Q: Which surface does this nanobody cover on its target, a putative bacterial addiction module antidote protein?

Target: MNKRNPAASHEAEMIKDFRSRPRRAAAYLNAALEIACEQNDPSLLLSALATVARARGMSKVARDATLQRESLHRMLSKKGNPQWRSLFRVLRALDLRPRIDAA

Starting nanobody: QVQLVESGGGLVQPGGSLRLSCAASGIVDIIAPMGWYRQAPGKQRELVARSITPSDTNYADSVKGRFTISRDNDKSTVYLQMNSLKPEDTAVYYCNILALLKGTDDAEISWGQGTQVTVSS

Folding the sequences together gives this model.
């Protein structure tokens, strides 16, 4: 029985979905942010942003955010620690507006 | 909308093994992150292991090398293989998923009810 290689297929499916449904991408990011806040750990949010950025096009997002593509990739890795200014530019490049709620 | 069924917890001696499973059901298009969290008495719930994709995983430092998360997307199931168990691993273990729902632009975070893992002599 052949083992599937679901990693590539799964991410490609998410990227295709987010390209056609930008509101779903935002909902996904908000859910990831909620978990990140609950756990005081941004790693899930950073990974979710990377998937959304890939759906928009990493080179385009980096250009719109005035970042090198490699720097964008590194800052959105699960161990990334982006400066807030860089993160804010990425959010704007993705047409996202963050909101702050009390806990 | 999304229902989670956890199983596999129990009582085990130090050095033993357990395998947790969590099956998701409901009206979903894509189940993205799936993971396991745990909460010991008097402590806050903490991440144990998360699978963002089958090849992209994250582990708490305290469990690296001993625990392995895996997922079967066709069955919407996530597993946690726990080897070399220690008394410090005693906790209620919770399954967590982030699902993209069918027929809407919504996403949903779902938590299981938890399964007790007790490691003691």
């Amino acid at each position: 029985m052949n083992k599937r290689n679901p990693a590539a297929s799964h991410e490609a499916e998410m990227i295709k979905d987010f390209r056609s449904r930008p509101r779903r991408a935002a909902a996904y990011l908000n859910a990831a942010l909620e978990i990140a806040c609950e756990q005081n750990d941004p790693s899930l949010l950073l990974s979710a942003l990377a998937t959304v950025a890939r759906a928009r096009g990493m080179s385009k997002v980096a250009r719109d955010a005035t970042l090198q593509r490699e720097s964008l990739h590194r800052m959105l890795s699960k161990k990334g620690n982006p400066q807030w200014r860089s993160l804010f530019r990425v959010l704007r490049a993705l047409d996202l507006r963050p909101r702050i709620d009390a806990a | 909308q999304v229902q989670l069924v956890e199983s596999g917890g129990g009582l085990v001696q130090p050095g033993g093994s357990l395998r947790l499973s969590c099956a998701a059901s409901g009206i979903v298009d894509i189940i993205a992150p799936m993971g396991w969290y745990r909460q010991a008495p008097g402590k806050q719930r903490e991440l144990v292991a998360r699978s963002i994709t089958p090849s992209d995983t994250n582990y708490a430092d305290s469990v690296k090398g001993r625990f392995t998360i895996s997922r079967d997307n066709d069955k919407s199931t996530v597993y946690l293989q726990m080897n070399s168990l220690k008394p410090e691993d005693t906790a209620v273990y919770y399954c967590n998923i982030l699902a993209l729902l069918k027929g809407t632009d919504d996403a949903e975070i779902s938590w299981g009810q938890g399964t007790q893992v007790t490691v003691s002599s």

A: It covers a mostly helical face, where the target's Met14, Phe18, Tyr28, Ile35 and Leu44 offer nonpolar surface alongside charged Asp17, Arg21 and Arg24. Numbering runs sequentially along each chain, without an antibody scheme. All structures and binding changes here are computed rather than measured.

Q: What does p.Pro54Tyr do in the binder's CDR2?

A: Predicted binding stays about the same, so the starting design remains the running best. Proline rests against target Ala7 and His10, whereas tyrosine only grazes Ala7 and Glu11, making little use of its larger ring.

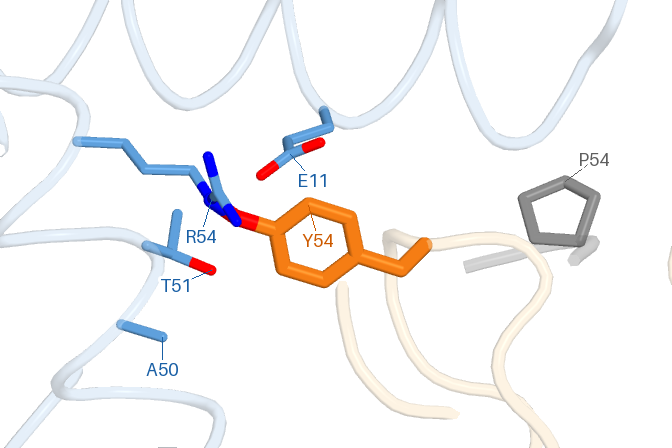
Here p.Pro54Tyr is shown with the old side chain gray, the new one orange, and target Glu11, Ala50, Thr51 and Arg54 blue. These views use one predicted model apiece and draw its polar contacts as dashes; only those that persist from model to model count as bonds in the text.

Q: And p.Ile30Phe/p.Ser55Gly, in CDR1 and CDR2?

A: This variant is a better predicted binder and becomes the running best. Phenylalanine keeps isoleucine's contacts with target Glu13, Met14 and Asp17 and adds His10, which loses its hydrogen bond to binder Asn73. Glycine gives up serine's faint contact with target Ala7. The broader aromatic surface may help, but neither substitution is tested alone.

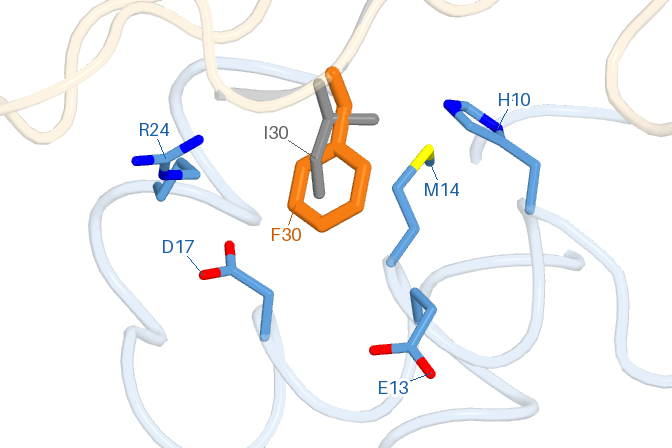
The p.Ile30Phe site is shown with target His10, Glu13, Met14 and Asp17.

Q: What about p.Phe30Arg/p.Thr53Ile in the same loops?

A: It is less likely to bind, by the model, and is dropped. Arginine retains only target Glu13 among the ring's partners, while isoleucine sits more firmly against target Glu11 than threonine does. Lost aromatic packing plausibly matters, though the two effects cannot be separated.

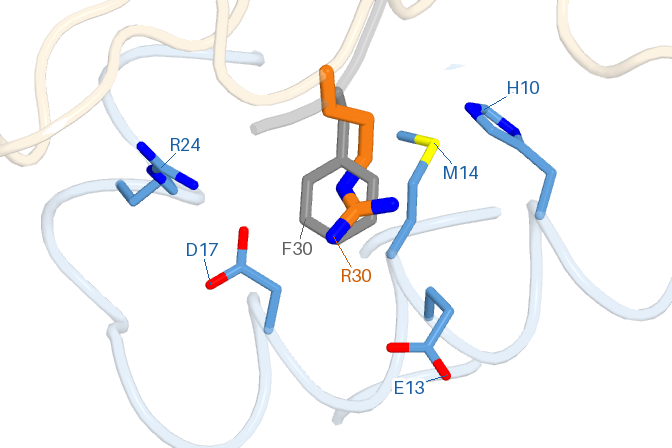
Target His10, Glu13, Met14 and Asp17 accompany p.Phe30Arg.

Q: How does p.Asp29Glu fare in CDR1?

A: Predicted binding is essentially unchanged, and aspartate stays. It forms salt bridges with target Arg21 and Arg24, while the longer glutamate keeps only the Arg24 bridge. Both lie near the like-charged target Asp17.

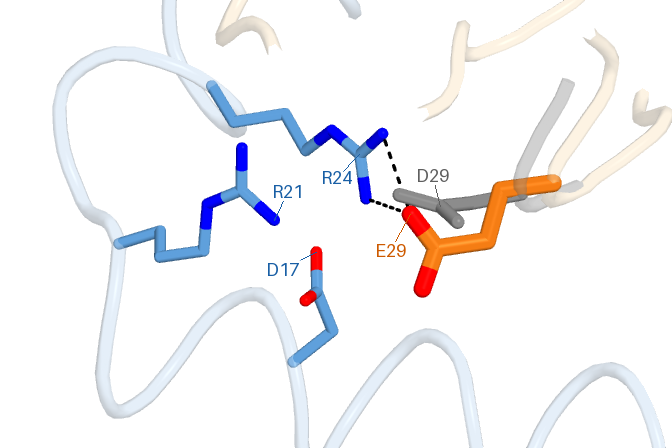
The p.Asp29Glu site appears with target Asp17, Arg21 and Arg24.

Q: And p.Asp56Asn in CDR2?

A: The variant is about as likely to bind, by the model, and is not kept. Aspartate has no stable partner in the running best, and neutral asparagine merely brushes target Ser47 and Lys78, so the charge seems dispensable.

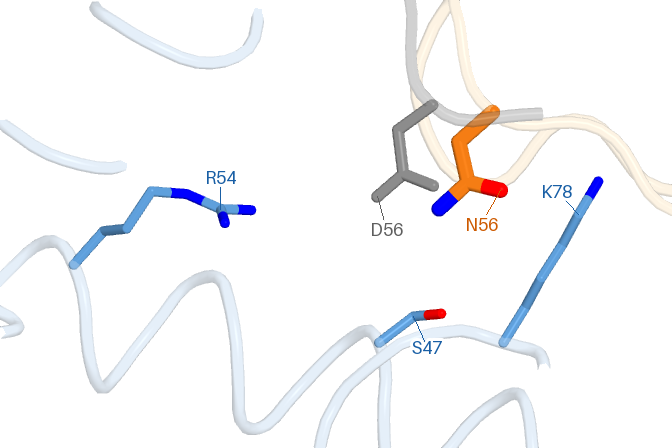
Target Ser47, Arg54 and Lys78 are drawn around p.Asp56Asn.

Q: What happens with p.Asp29Ser?

A: It makes a far poorer predicted binder and is discarded. Short, uncharged serine loses the bridges to target Arg21 and Arg24 and finds no lasting contact. Since glutamate is tolerated, negative charge is probably what this position needs.

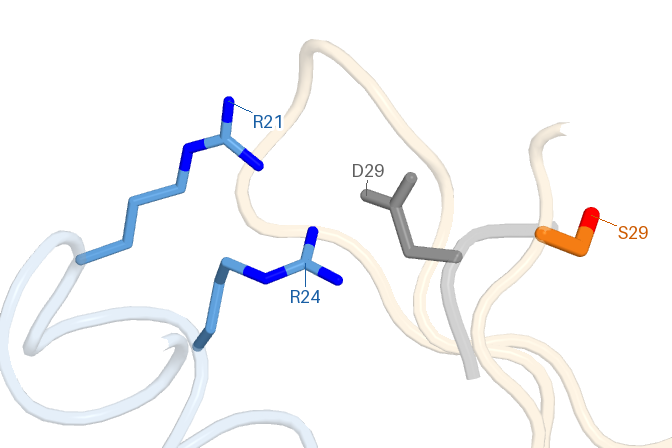
The view shows p.Asp29Ser with target Arg21 and Arg24.

Q: What of p.Pro33Asp/p.Gly103Leu, in CDR1 and CDR3?

A: Modelled binding hardly moves, and neither is retained. Proline's contact with target Leu44 gives way to aspartate lying against target Tyr28 and hydrogen bonding to it, perhaps an even trade. Binder position 103 has no consistent target contact as glycine or leucine.

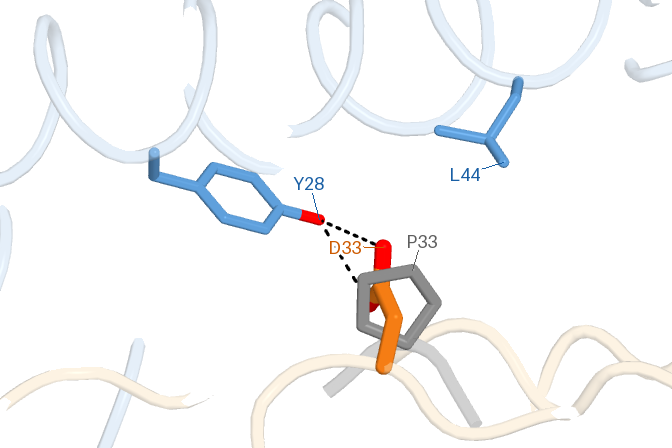
Target Tyr28 and Leu44 are shown with p.Pro33Asp.

Q: And p.Asp105Gln/p.Ile109Gly, both in CDR3?

A: By the model, this variant is far less likely to bind, so it is dropped. In the running best, Asp105 pairs with target Arg21 and lies along Arg23 and Arg24, while Ile109 covers target Ala31, Glu34 and Ile35. Removing a charge and a hydrophobic side chain could undo both patches. However, the variant cannot be placed reliably, so its contacts are unknown, and neither substitution can be singled out.

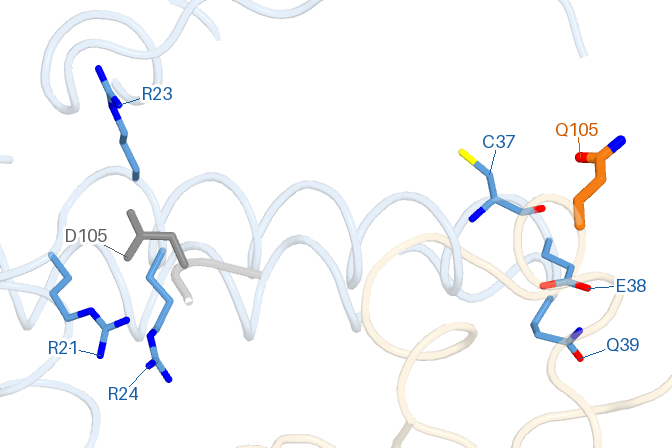
Overlaid on the earlier pose, p.Asp105Gln appears with target Arg21, Arg23 and Arg24.

Q: What does p.Arg50Tyr do in CDR2?

A: The result is a poorer predicted binder, so arginine stays. Tyrosine keeps the contact with target Leu44 and adds Ile35 and Gln39, but the pose shifts. Binder Tyr37 trades target Gln39 for a hydrogen bond to Glu38, and binder Asp29 and Pro33 lose packing against target Arg24 and Leu44, respectively. The rearrangement apparently costs more than the new contacts supply.

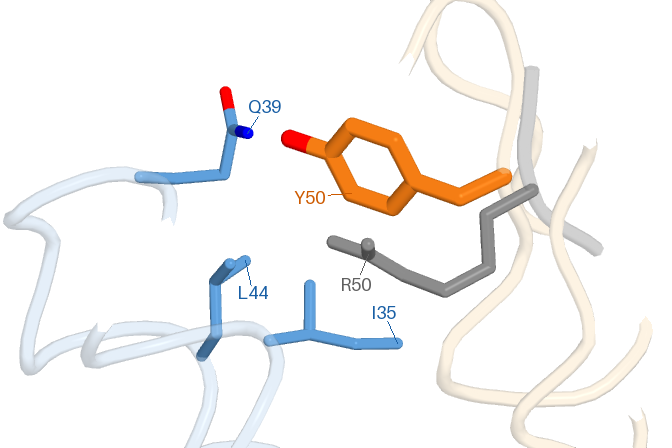
With the old binder overlaid on the new pose, p.Arg50Tyr appears beside target Ile35, Gln39 and Leu44.

Q: How about p.Pro33Ile in CDR1?

A: This is a far better predicted binder and the new running best. Where proline meets only target Leu44, isoleucine spans Tyr28 and Leu44, suggesting that a branched hydrocarbon fills this nonpolar patch more fully than proline or aspartate. Elsewhere, binder Pro54 gains contact with target Glu11, and binder Arg71 hydrogen bonds to target His10.

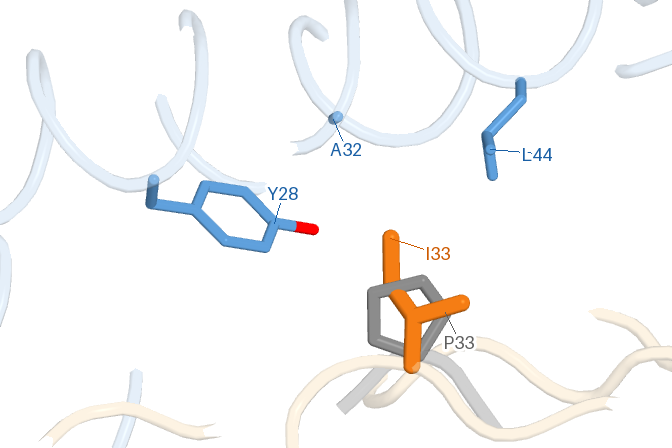
The p.Pro33Ile site is drawn with target Tyr28, Ala32 and Leu44.

Q: And p.Leu100Phe in CDR3?

A: It is less likely to bind, by the model, and leucine stays. Leucine nestles among target Met14, Phe18, Arg24 and Tyr28. Phenylalanine loses Met14, as does binder Ala32, so the flat, bulkier ring probably fits this site less well.

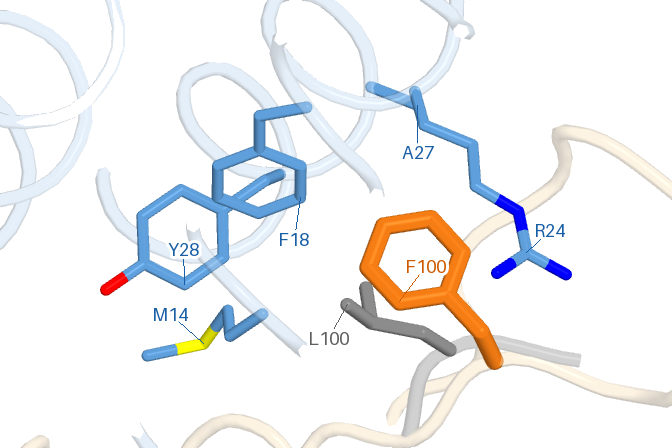
Target Met14, Phe18, Arg24 and Tyr28 frame p.Leu100Phe.

Q: What follows from p.Ile52Thr in CDR2?

A: Predicted binding is similar, leaving the running best in place. Isoleucine leans on target Ser47 and Ala48, while the smaller, polar threonine skims Leu44 and Ser47. New hydrogen bonds elsewhere, to target Ser43 and Lys78, may compensate.

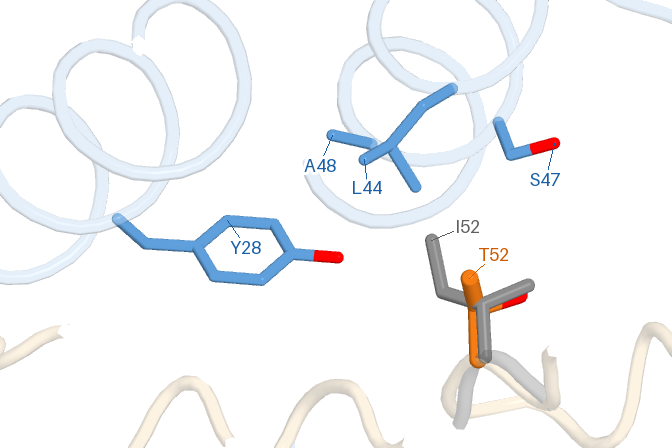
The view shows p.Ile52Thr with target Leu44, Ser47 and Ala48.

Q: And p.Ile52Pro/p.Pro54Val?

A: The variant is neither a better nor a poorer predicted binder, and is set aside. Proline at 52 lets go of target Ser47 and Ala48. Valine at 54 keeps target Glu11, Ile15 and Thr51 and adds Met14. The effects may cancel, or both may be small.

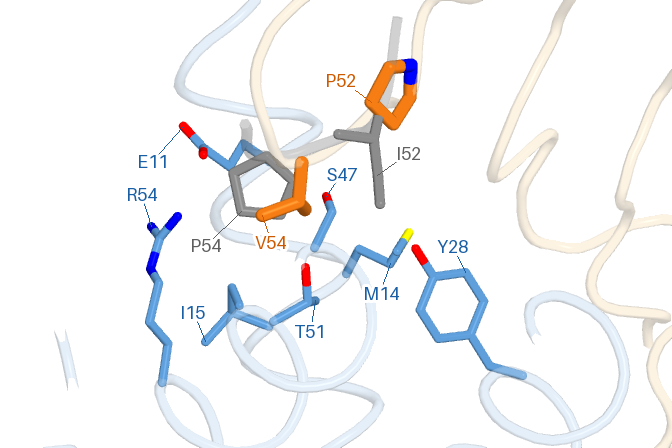
The pair p.Ile52Pro/p.Pro54Val appears with target Glu11, Met14, Ile15, Ser47 and Thr51.

Q: What about p.Asp29Ser/p.Ile52Leu?

A: It is far less likely to bind, by the model, and is rejected. Serine again forfeits the bridges to target Arg21 and Arg24, while leucine keeps target Ser47 but loses Ala48. Serine is the likelier cause, given its large effect alone earlier.

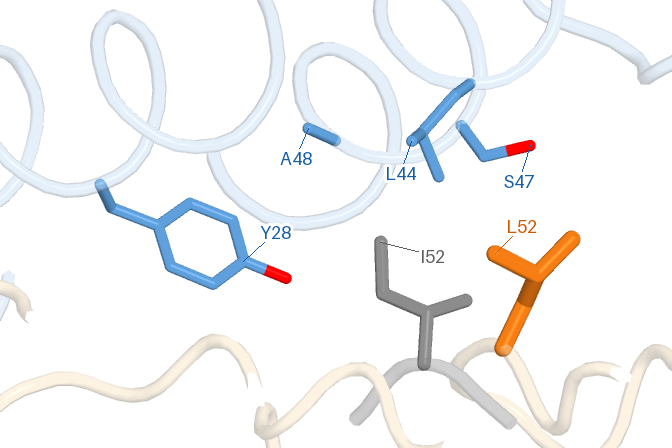
Target Tyr28, Leu44, Ser47 and Ala48 accompany p.Ile52Leu.

Q: How does p.Asp29Glu fare on the present running best?

A: Here it gives a better predicted binder and is carried forward. Glutamate keeps the bridge to target Arg24, loses Arg21 and approaches the like-charged Asp17, so the contacts do not explain the gain. The same substitution is neutral before binder Ile33 arrives, suggesting that context matters.

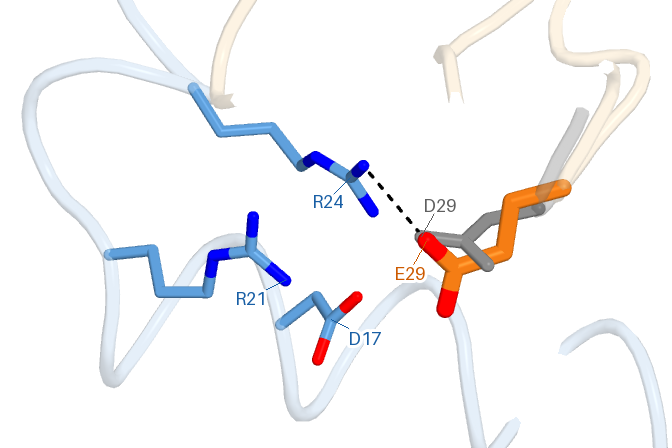
Target Asp17, Arg21 and Arg24 are drawn around p.Asp29Glu.

Q: And p.Leu100Ile?

A: A poorer predicted binder results, so leucine remains. Isoleucine holds target Phe18 and Arg24 but loses Met14 and Tyr28. It matches leucine in size but branches nearer the backbone, so, as with phenylalanine, shape seems to matter beyond hydrophobicity.

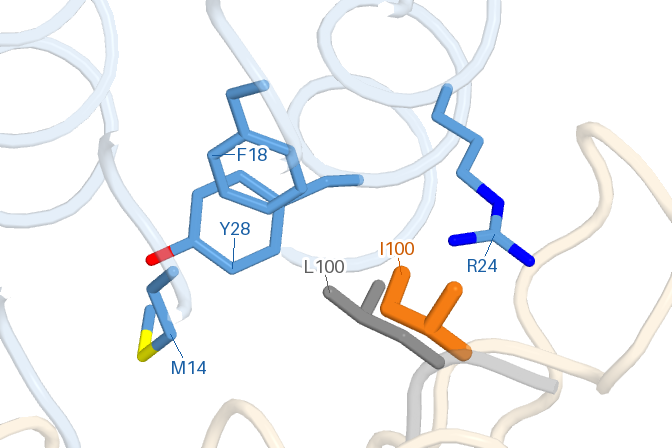
The p.Leu100Ile site is shown with target Met14, Phe18, Arg24 and Tyr28.

Q: What does p.Asp56Asn do in this background?

A: Modelled binding is again about level, and aspartate stays. A glancing contact with target Lys78 is replaced by a hydrogen bond to target Ser47, which may offer little over bonding to water.

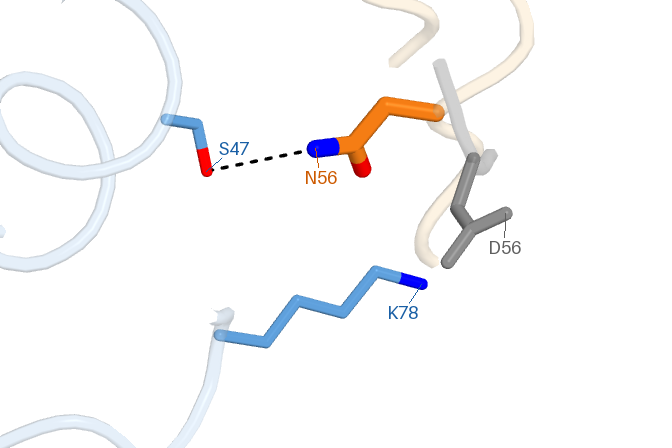
The view shows p.Asp56Asn with target Ser47 and Lys78.

Q: And p.Glu29Asp/p.Lys102Trp, in CDR1 and CDR3?

A: It is a comparable predicted binder and is not adopted. Aspartate keeps the bridge to target Arg24 and adds one to Arg4. Lysine has no settled partner, and tryptophan only brushes those arginines. The pairing hides what either substitution does alone.

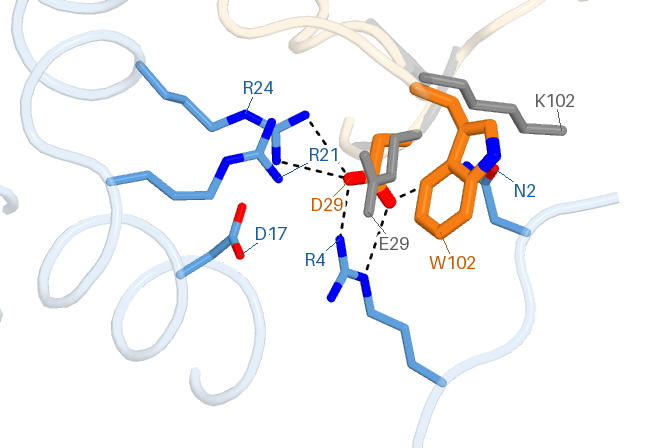
The pair p.Glu29Asp/p.Lys102Trp appears with target Arg4, Asp17, Arg21 and Arg24.

Q: Which design is best overall?

A: The one carrying p.Asp29Glu/p.Ile30Phe/p.Pro33Ile/p.Ser55Gly, a far better predicted binder than the start, with a confidently modelled interface.

Its sequence: QVQLVESGGGLVQPGGSLRLSCAASGIVEFIAIMGWYRQAPGKQRELVARSITPGDTNYADSVKGRFTISRDNDKSTVYLQMNSLKPEDTAVYYCNILALLKGTDDAEISWGQGTQVTVSS

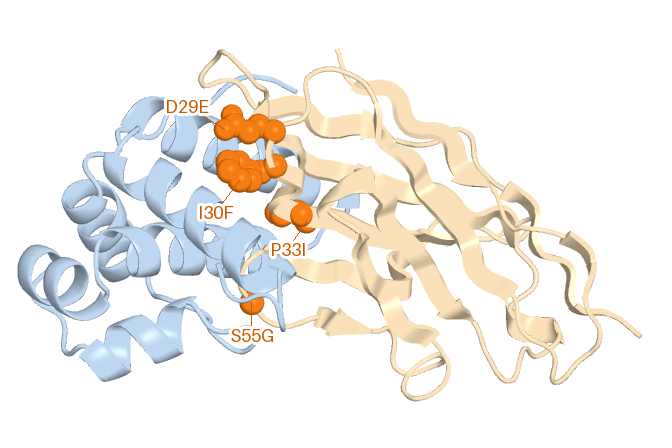
The whole final complex has the target pale blue, the binder pale orange, and side chains differing from the start as orange spheres.

Q: What does this target want from a binder?

A: The predictions favor an acidic side chain at binder position 29 facing target Arg24, isoleucine at 33 against target Tyr28 and Leu44, and leucine at 100 among target Met14, Phe18, Arg24 and Tyr28. On evidence from paired substitutions only, they also favor binder Phe30 along the target's His10 to Met14 stretch, and keeping binder Asp105 by target Arg21 and binder Ile109 over target Ala31 and Ile35.

Binder positions 52, 54 and 56 appear tolerant of the replacements tried. The predictions argue against serine at 29, tyrosine at 50, and phenylalanine or isoleucine at 100. Overall, they favor closely fitting hydrophobic side chains on the helical face, with acidic residues meeting the neighbouring arginines.